# Substitutions in a nanobody against restriction endonuclease subunit S

The starting design is a nanobody modelled with all three CDRs against restriction endonuclease subunit S from Enterobacterales. Every structure and binding outcome here is computed rather than measured.

Target: MSWPMVKLGDVLSIIRGITFKPNDQVEPLSEGSTIVMRTKNVQRSGLDISDLIAVPNSFIKRDEQYLRPEDMLISSANSWDLVGKISFIEKLPANSTAGGFISIIRAKKEKVIPKYLYYWLPLEHT

Starting nanobody: QVQLVESGGGSVQAGGSLRLSCAASGTDFIIVALGWFRQAPGKEREGVAALFILAGSTYYADSVKGRFTVSLDNAKNTVYLQMNSLKPEDTALYYCAAKAIYLDSSGRLVAYDYWGQGTQVTVSA

This is the structural model for those sequences.
Amino acid sequence: MSWPMVKLGDVLSIIRGITFKPNDQVEPLSEGSTIVMRTKNVQRSGLDISDLIAVPNSFIKRDEQYLRPEDMLISSANSWDLVGKISFIEKLPANSTAGGFISIIRAKKEKVIPKYLYYWLPLEHT
Amino acid sequence: QVQLVESGGGSVQAGGSLRLSCAASGTDFIIVALGWFRQAPGKEREGVAALFILAGSTYYADSVKGRFTVSLDNAKNTVYLQMNSLKPEDTALYYCAAKAIYLDSSGRLVAYDYWGQGTQVTVSA
Repeated sequence: MSWPMVKLGDVLSIIRGITFKPNDQVEPLSEGSTIVMRTKNVQRSGLDISDLIAVPNSFIKRDEQYLRPEDMLISSANSWDLVGKISFIEKLPANSTAGGFISIIRAKKEKVIPKYLYYWLPLEHT
Repeated sequence: QVQLVESGGGSVQAGGSLRLSCAASGTDFIIVALGWFRQAPGKEREGVAALFILAGSTYYADSVKGRFTVSLDNAKNTVYLQMNSLKPEDTALYYCAAKAIYLDSSGRLVAYDYWGQGTQVTVSA
């Protein structure tokens, strides 16, 4: 785990999405349900909320698995072409979580970005 | 940026073994996939093996399953391809590849593919 998160791991947490089966799905926005963001919802142009699914709240085992504004979702698909697609979350349609092929990238509580990360890294990539 | 340096290529007789290494260096990125690709003369580059870091899974091309093993040494920032029971058909230029994410100047995470220069593997009959 340490190698994939060189330096960024000091300011970001990565949280795996939940596991569920197709038969576990319930109607989105129903009482006691949580929206599940899947790979189709994670687009480089932003979070696509046009087709949603949900699971019962009992499938969320840890509070950190609930999505929050300013989280980023990254595809963890088993495909070279699909892995690494990222969407930034500005707002959510309802209580939401990430599915099994999605990971949550979240800033750690100190919200301070290391100075060298912003001043150094962005110049090399733009 | 990620820099990838392959080593461990060479010549071997059919049935032999080689271990390729790929040392990764650089700052301020998250690697989400590491893999090995190969290109034989006159053929298109093909995926051989990959580690999908976030899923914790591996991929192998059908032609190498059971013979090749990809692994990662986190302490050395090095990915390996152990190649056993080598065949002449495995002769190719082998490339290490990484898909990594970094923060761009706007604070968004973006993914990018990085490639090594390649290391030659030659398997004689």

Numbering is sequential along each chain, with no antibody scheme. Binder A33, F37, A50, F52, A97 and K99 surround target W80, and binder D113 hydrogen-bonds to it. CDR2 also reaches target R16, S76 and N78, while CDR3 covers a hydrophobic surface that includes target L8, M72, I74 and I86.

## I31Y, F52M and K99R

Binder I31 has no stable partner, F52 lies against target N78, S79, W80 and V83, and K99 rests on target W80 and V83 while hydrogen-bonding to the W80 backbone. The mutant underperforms the starting design in silico. It has no reliable pose, so contacts cannot show which substitution is responsible.

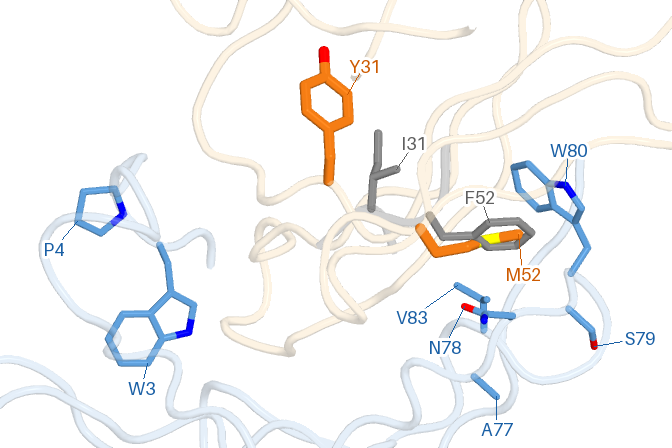
F52M and I31Y near target W3, N78, W80 and V83, with old side chains in gray, new ones in orange and target residues in blue. Dashes in these pictures mark polar contacts in a single prediction; the discussion ignores those that don't recur across predictions.

## F52H, K99P and L109I

F52 and K99 both flank target W80, and L109 touches target M72. Predicted affinity is far lower than for the starting design, and the model cannot place the mutant with confidence. Proline removes the lysine's amine and restricts the backbone, a plausible cause that is not isolated here.

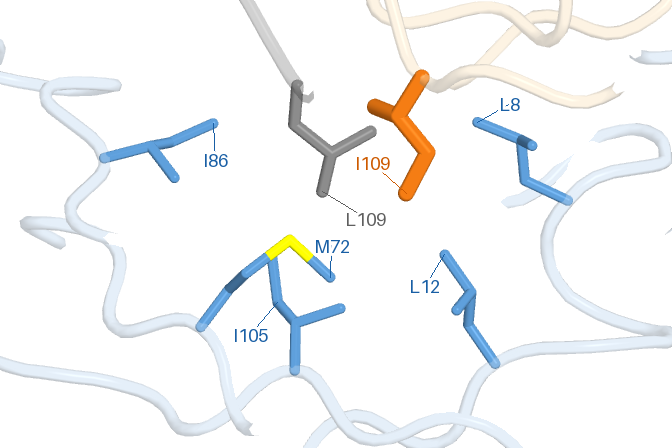
L109I overlaid on the earlier pose, near target L8, M72 and I86.

## A55Q

A55, in CDR2, meets target R16 through a backbone hydrogen bond. Glutamine is predicted to improve binding, and this mutant becomes the running best.

Q55 hydrogen-bonds to target S76 and the G100 backbone, and lies against target S76, N78 and F101. The longer polar side chain apparently reaches partners that alanine cannot, outweighing the loss of binder L54's backbone bond to target R16.

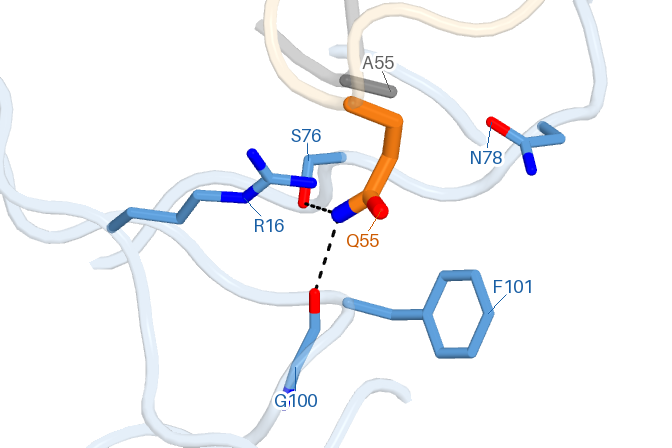
A55Q with target R16, S76, N78, G100 and F101.

## S57G, G107S and L109G

S57 hydrogen-bonds to target N78, G107 grazes target Y116 and L117, and L109 sits against target L8, M72 and I105. Predicted affinity is about unchanged, so the running best stays.

Both new glycines make only faint contact. The pose shifts, bringing S107 onto target F88, binder I53 onto target L121, and binder D28 into hydrogen bonds with target L117. These gains may offset the losses, which include K99's bond to target W80.

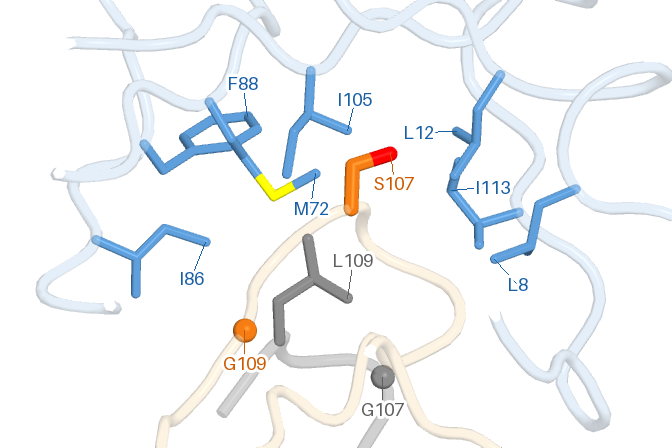
L109G and G107S with target L8, M72, I86 and F88.

## K99R, S106E and D113T

K99 and D113 each hydrogen-bond to target W80, while S106 only brushes target Y119. The predicted effect is strongly negative.

R99 still touches target W80, but bonds to the target V83 backbone and brings its positive charge near target R44. T113 loses the hydrogen bond, and E106 finds no lasting partner. Repulsion and lost bonds could both contribute.

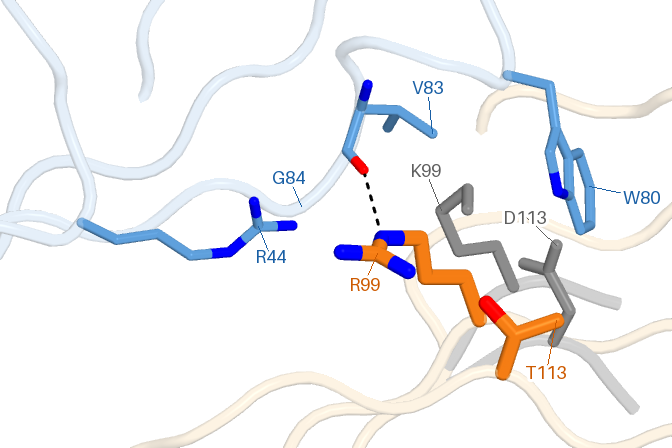
K99R and D113T with target R44, W80, V83 and G84.

## I30L, L34F and K99L

I30 contacts target L8, L34 skims target W80, and K99 holds target W80 and V83. By the model, this mutant is much less likely to bind, and no dependable pose emerges. Leucine cannot make the lysine's hydrogen bond, though the CDR1 substitutions may also matter.

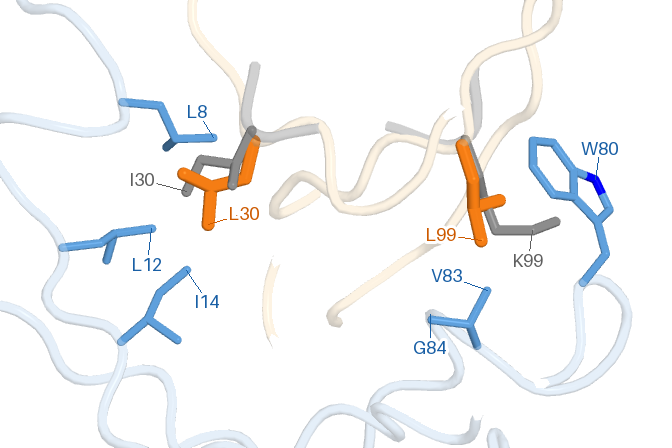
I30L and K99L overlaid on the earlier pose, near target L8, W80 and V83.

## K99H

Here K99, with its bond to the target W80 backbone, changes alone. Histidine is predicted to impair binding severely. The pose is uncertain, but a short, rigid ring probably cannot both lie along the tryptophan and reach its backbone as lysine does.

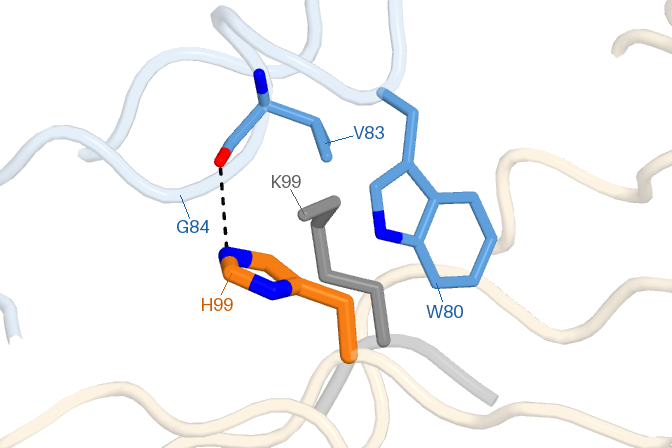
K99H with target W80, V83 and G84.

## L109F and A111L

In CDR3, L109 touches target L8, M72 and I105, and A111 rests on target G84. Predicted affinity drops.

F109 keeps target M72 but trades the other two partners for target L12, while L111 stays on target G84. The extra bulk may fit this surface less well, though neither substitution is tested alone.

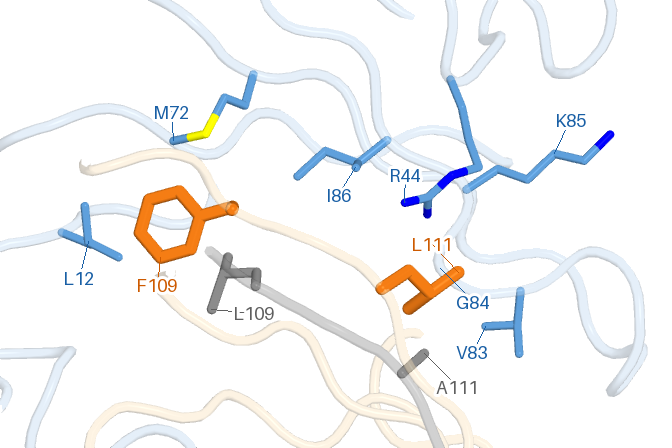
L109F and A111L with target L12, M72 and G84.

## V32I and L103F

V32 sits on target V83, and L103 now only grazes target L8. This mutant outperforms the running best in silico, so both substitutions carry forward.

I32 keeps the same partner, while F103 settles against target L8 and L12. The larger ring plausibly fills this hydrophobic patch better, although I32 may share the credit.

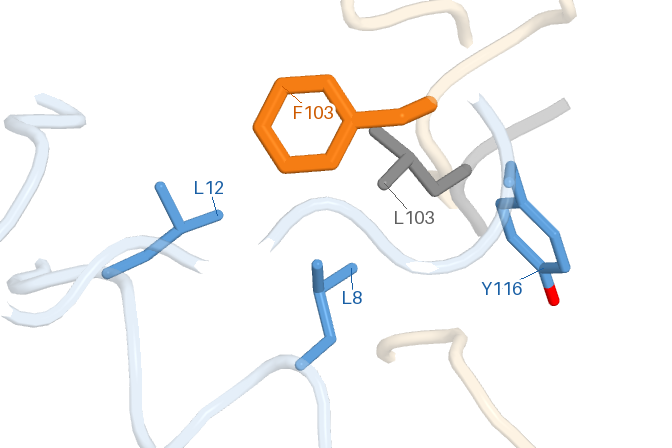
L103F with target L8, L12 and Y116.

## D28Q and Q55M

D28 lies loosely beside target M5 through L8, and Q55 hydrogen-bonds to target S76 and G100. The pair is predicted to impair binding.

In a shifted pose, Q28 remains peripheral. M55 touches target S76 and F101 and makes a backbone bond to target R16, but its side chain cannot replace the amide's hydrogen bonds, which may explain the decline.

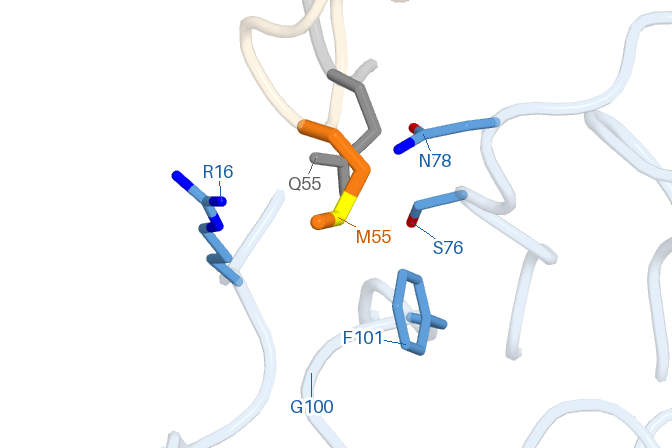
Q55M with target R16, S76, G100 and F101.

## D28N, Y102L and Y112S

D28 brushes target M5 through L8, Y102 just reaches target L8, and Y112 has no consistent partner. Predicted affinity is higher, and all three substitutions join the running best.

N28 hydrogen-bonds to the target P4 backbone, while L102 and S112 gain no contacts. Elsewhere, binder F103 meets target W120, and binder G107 pairs with that residue backbone to backbone. The benefit could come from the new CDR1 bond, a reseated CDR3, or both.

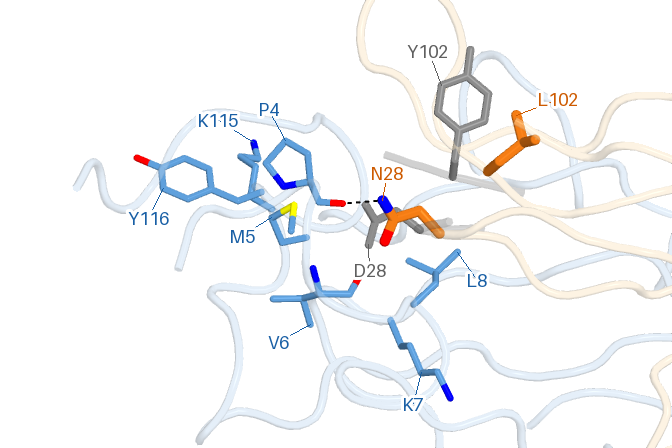
D28N and Y102L with target P4 through L8 and Y116.

## L54R

L54, in CDR2, nestles against target I14, I74 and S76. With arginine, the design is far less likely to bind, by the model.

R54 loses target I74, the pose moves, and binder Q55 gives up its bond to target S76. A long, charged side chain seems poorly suited to this largely hydrophobic spot.

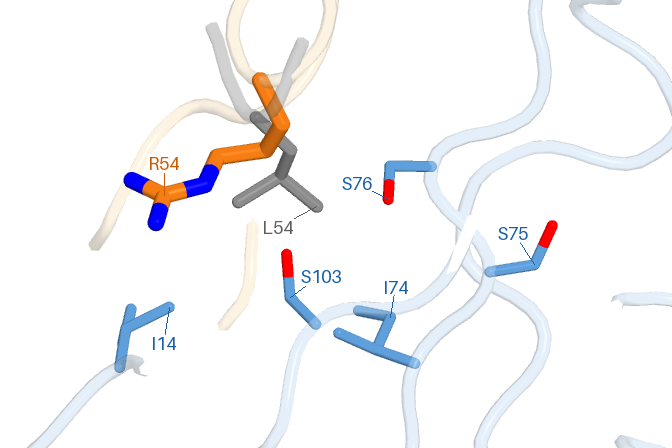
L54R with target I14, I74 and S76.

## A50L and K99F

A50 and K99 both line the pocket around target W80. The mutant underperforms badly in silico and cannot be placed reliably. Two bulkier residues may crowd the tryptophan, and phenylalanine has no side-chain donor for the hydrogen bond.

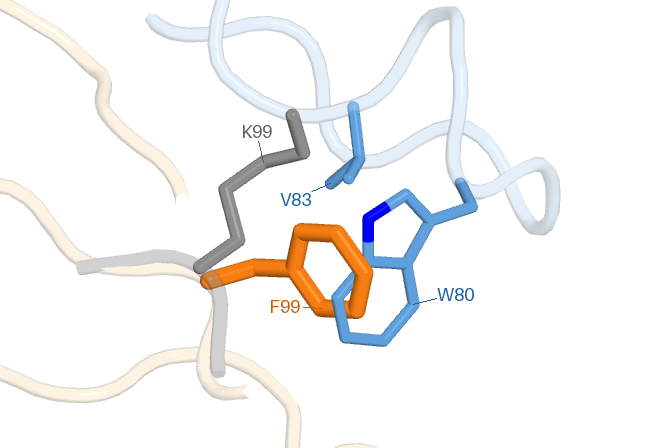
K99F overlaid on the earlier pose, beside target W80 and V83.

## G107M

G107 shares a backbone hydrogen bond with target W120. The predicted effect is roughly neutral, and glycine is kept.

M107 leans on that tryptophan instead of bonding to it. The new packing may balance the lost bond and other losses, such as binder R108's contact with target Y118.

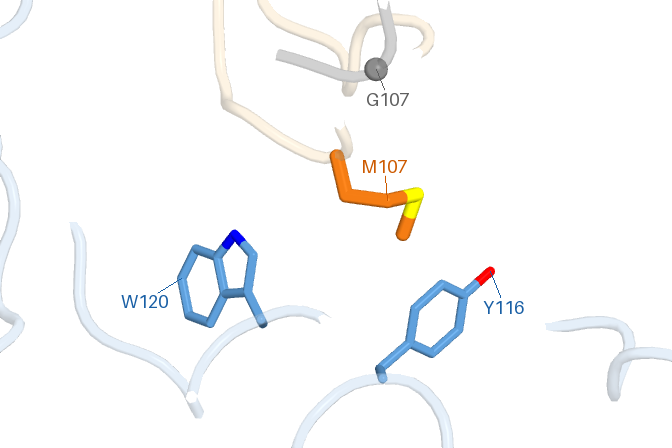
G107M with target Y116 and W120.

## G35L, S57N and F103D

G35 lies at the edge of target W80, S57 bonds to target N78, and F103 sits among target W3, L8, L117 and W120. Predicted affinity falls sharply, and no trustworthy pose remains. A carboxylate in that hydrophobic cluster is a likely cost, and L35 may also crowd target W80.

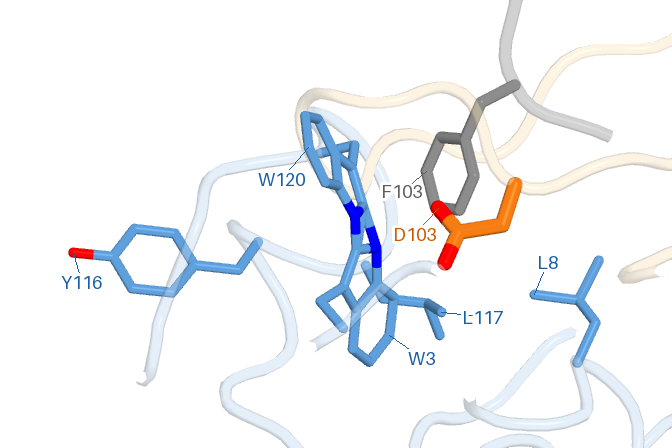
F103D overlaid on the earlier pose, among target W3, L8, L117 and W120.

## F29Y, L109F and V110E

F29 grazes target L8, and V110 grazes target R44 and I86. L109 contacts target L8, M72 and Y118 and pairs with the Y118 backbone. Together the substitutions have a large negative predicted effect.

F109 retains only target M72, and Y29 and E110 remain marginal. The pose shifts, and binder G107 loses its bond to target W120. The ring may displace CDR3, though the other substitutions cannot be excluded.

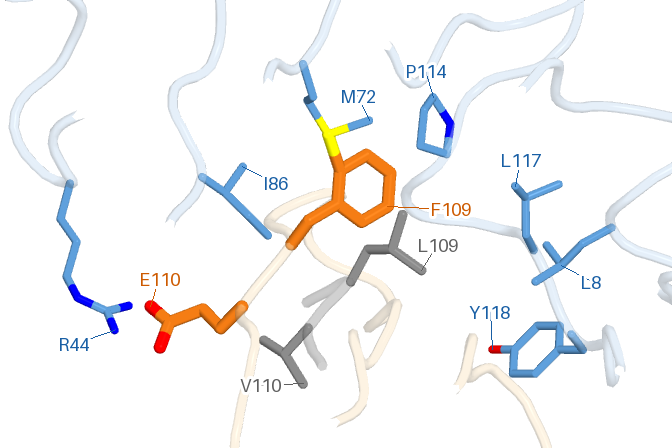
L109F and V110E with target R44, M72, I86 and Y118.

## The overall best: D28N, V32I, A55Q, Y102L, L103F and Y112S

Final nanobody: QVQLVESGGGSVQAGGSLRLSCAASGTNFIIIALGWFRQAPGKEREGVAALFILQGSTYYADSVKGRFTVSLDNAKNTVYLQMNSLKPEDTALYYCAAKAILFDSSGRLVASDYWGQGTQVTVSA

Its predicted affinity is far higher than the starting design's, although confidence in the modelled interface is only moderate.

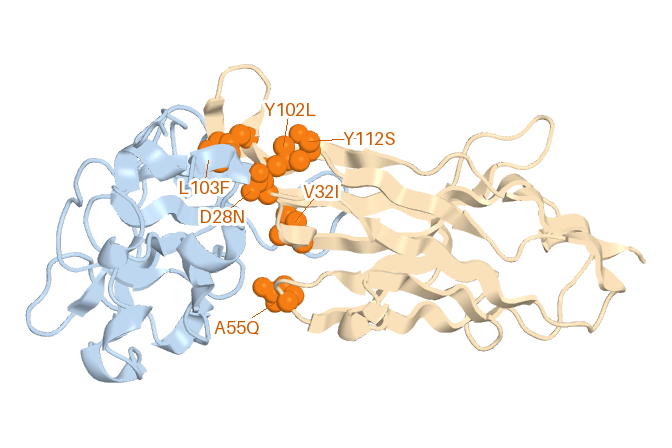
The final complex, with the target in pale blue, the binder in pale orange and side chains that differ from the start as orange spheres.

## What this target wants from a binder

The predictions favor an intact pocket around target W80, with small A33, A50 and A97, aromatic F37 and F52, and hydrogen bonds from K99 and D113. Lysine at 99 is the best-supported choice: every mutant replacing it underperforms in silico, though only K99H isolates the position.

In CDR2, the model prefers hydrophobic leucine at 54 against target I14 and I74, and glutamine at 55 to bond with target S76 and G100. On the hydrophobic surface around target L8 and W120, it favors an aromatic residue at binder 103, and nearby an asparagine at binder 28 reaching the target P4 backbone. Both of those preferences come from combined substitutions.

Leucine suits binder 109 but is not indispensable, since a mutant with glycine there holds level, whereas both mutants with phenylalanine fall behind. The predictions argue against charge at binder 54 and, less directly, against charge at 103, extra bulk at 109 and larger side chains lining the pocket for target W80.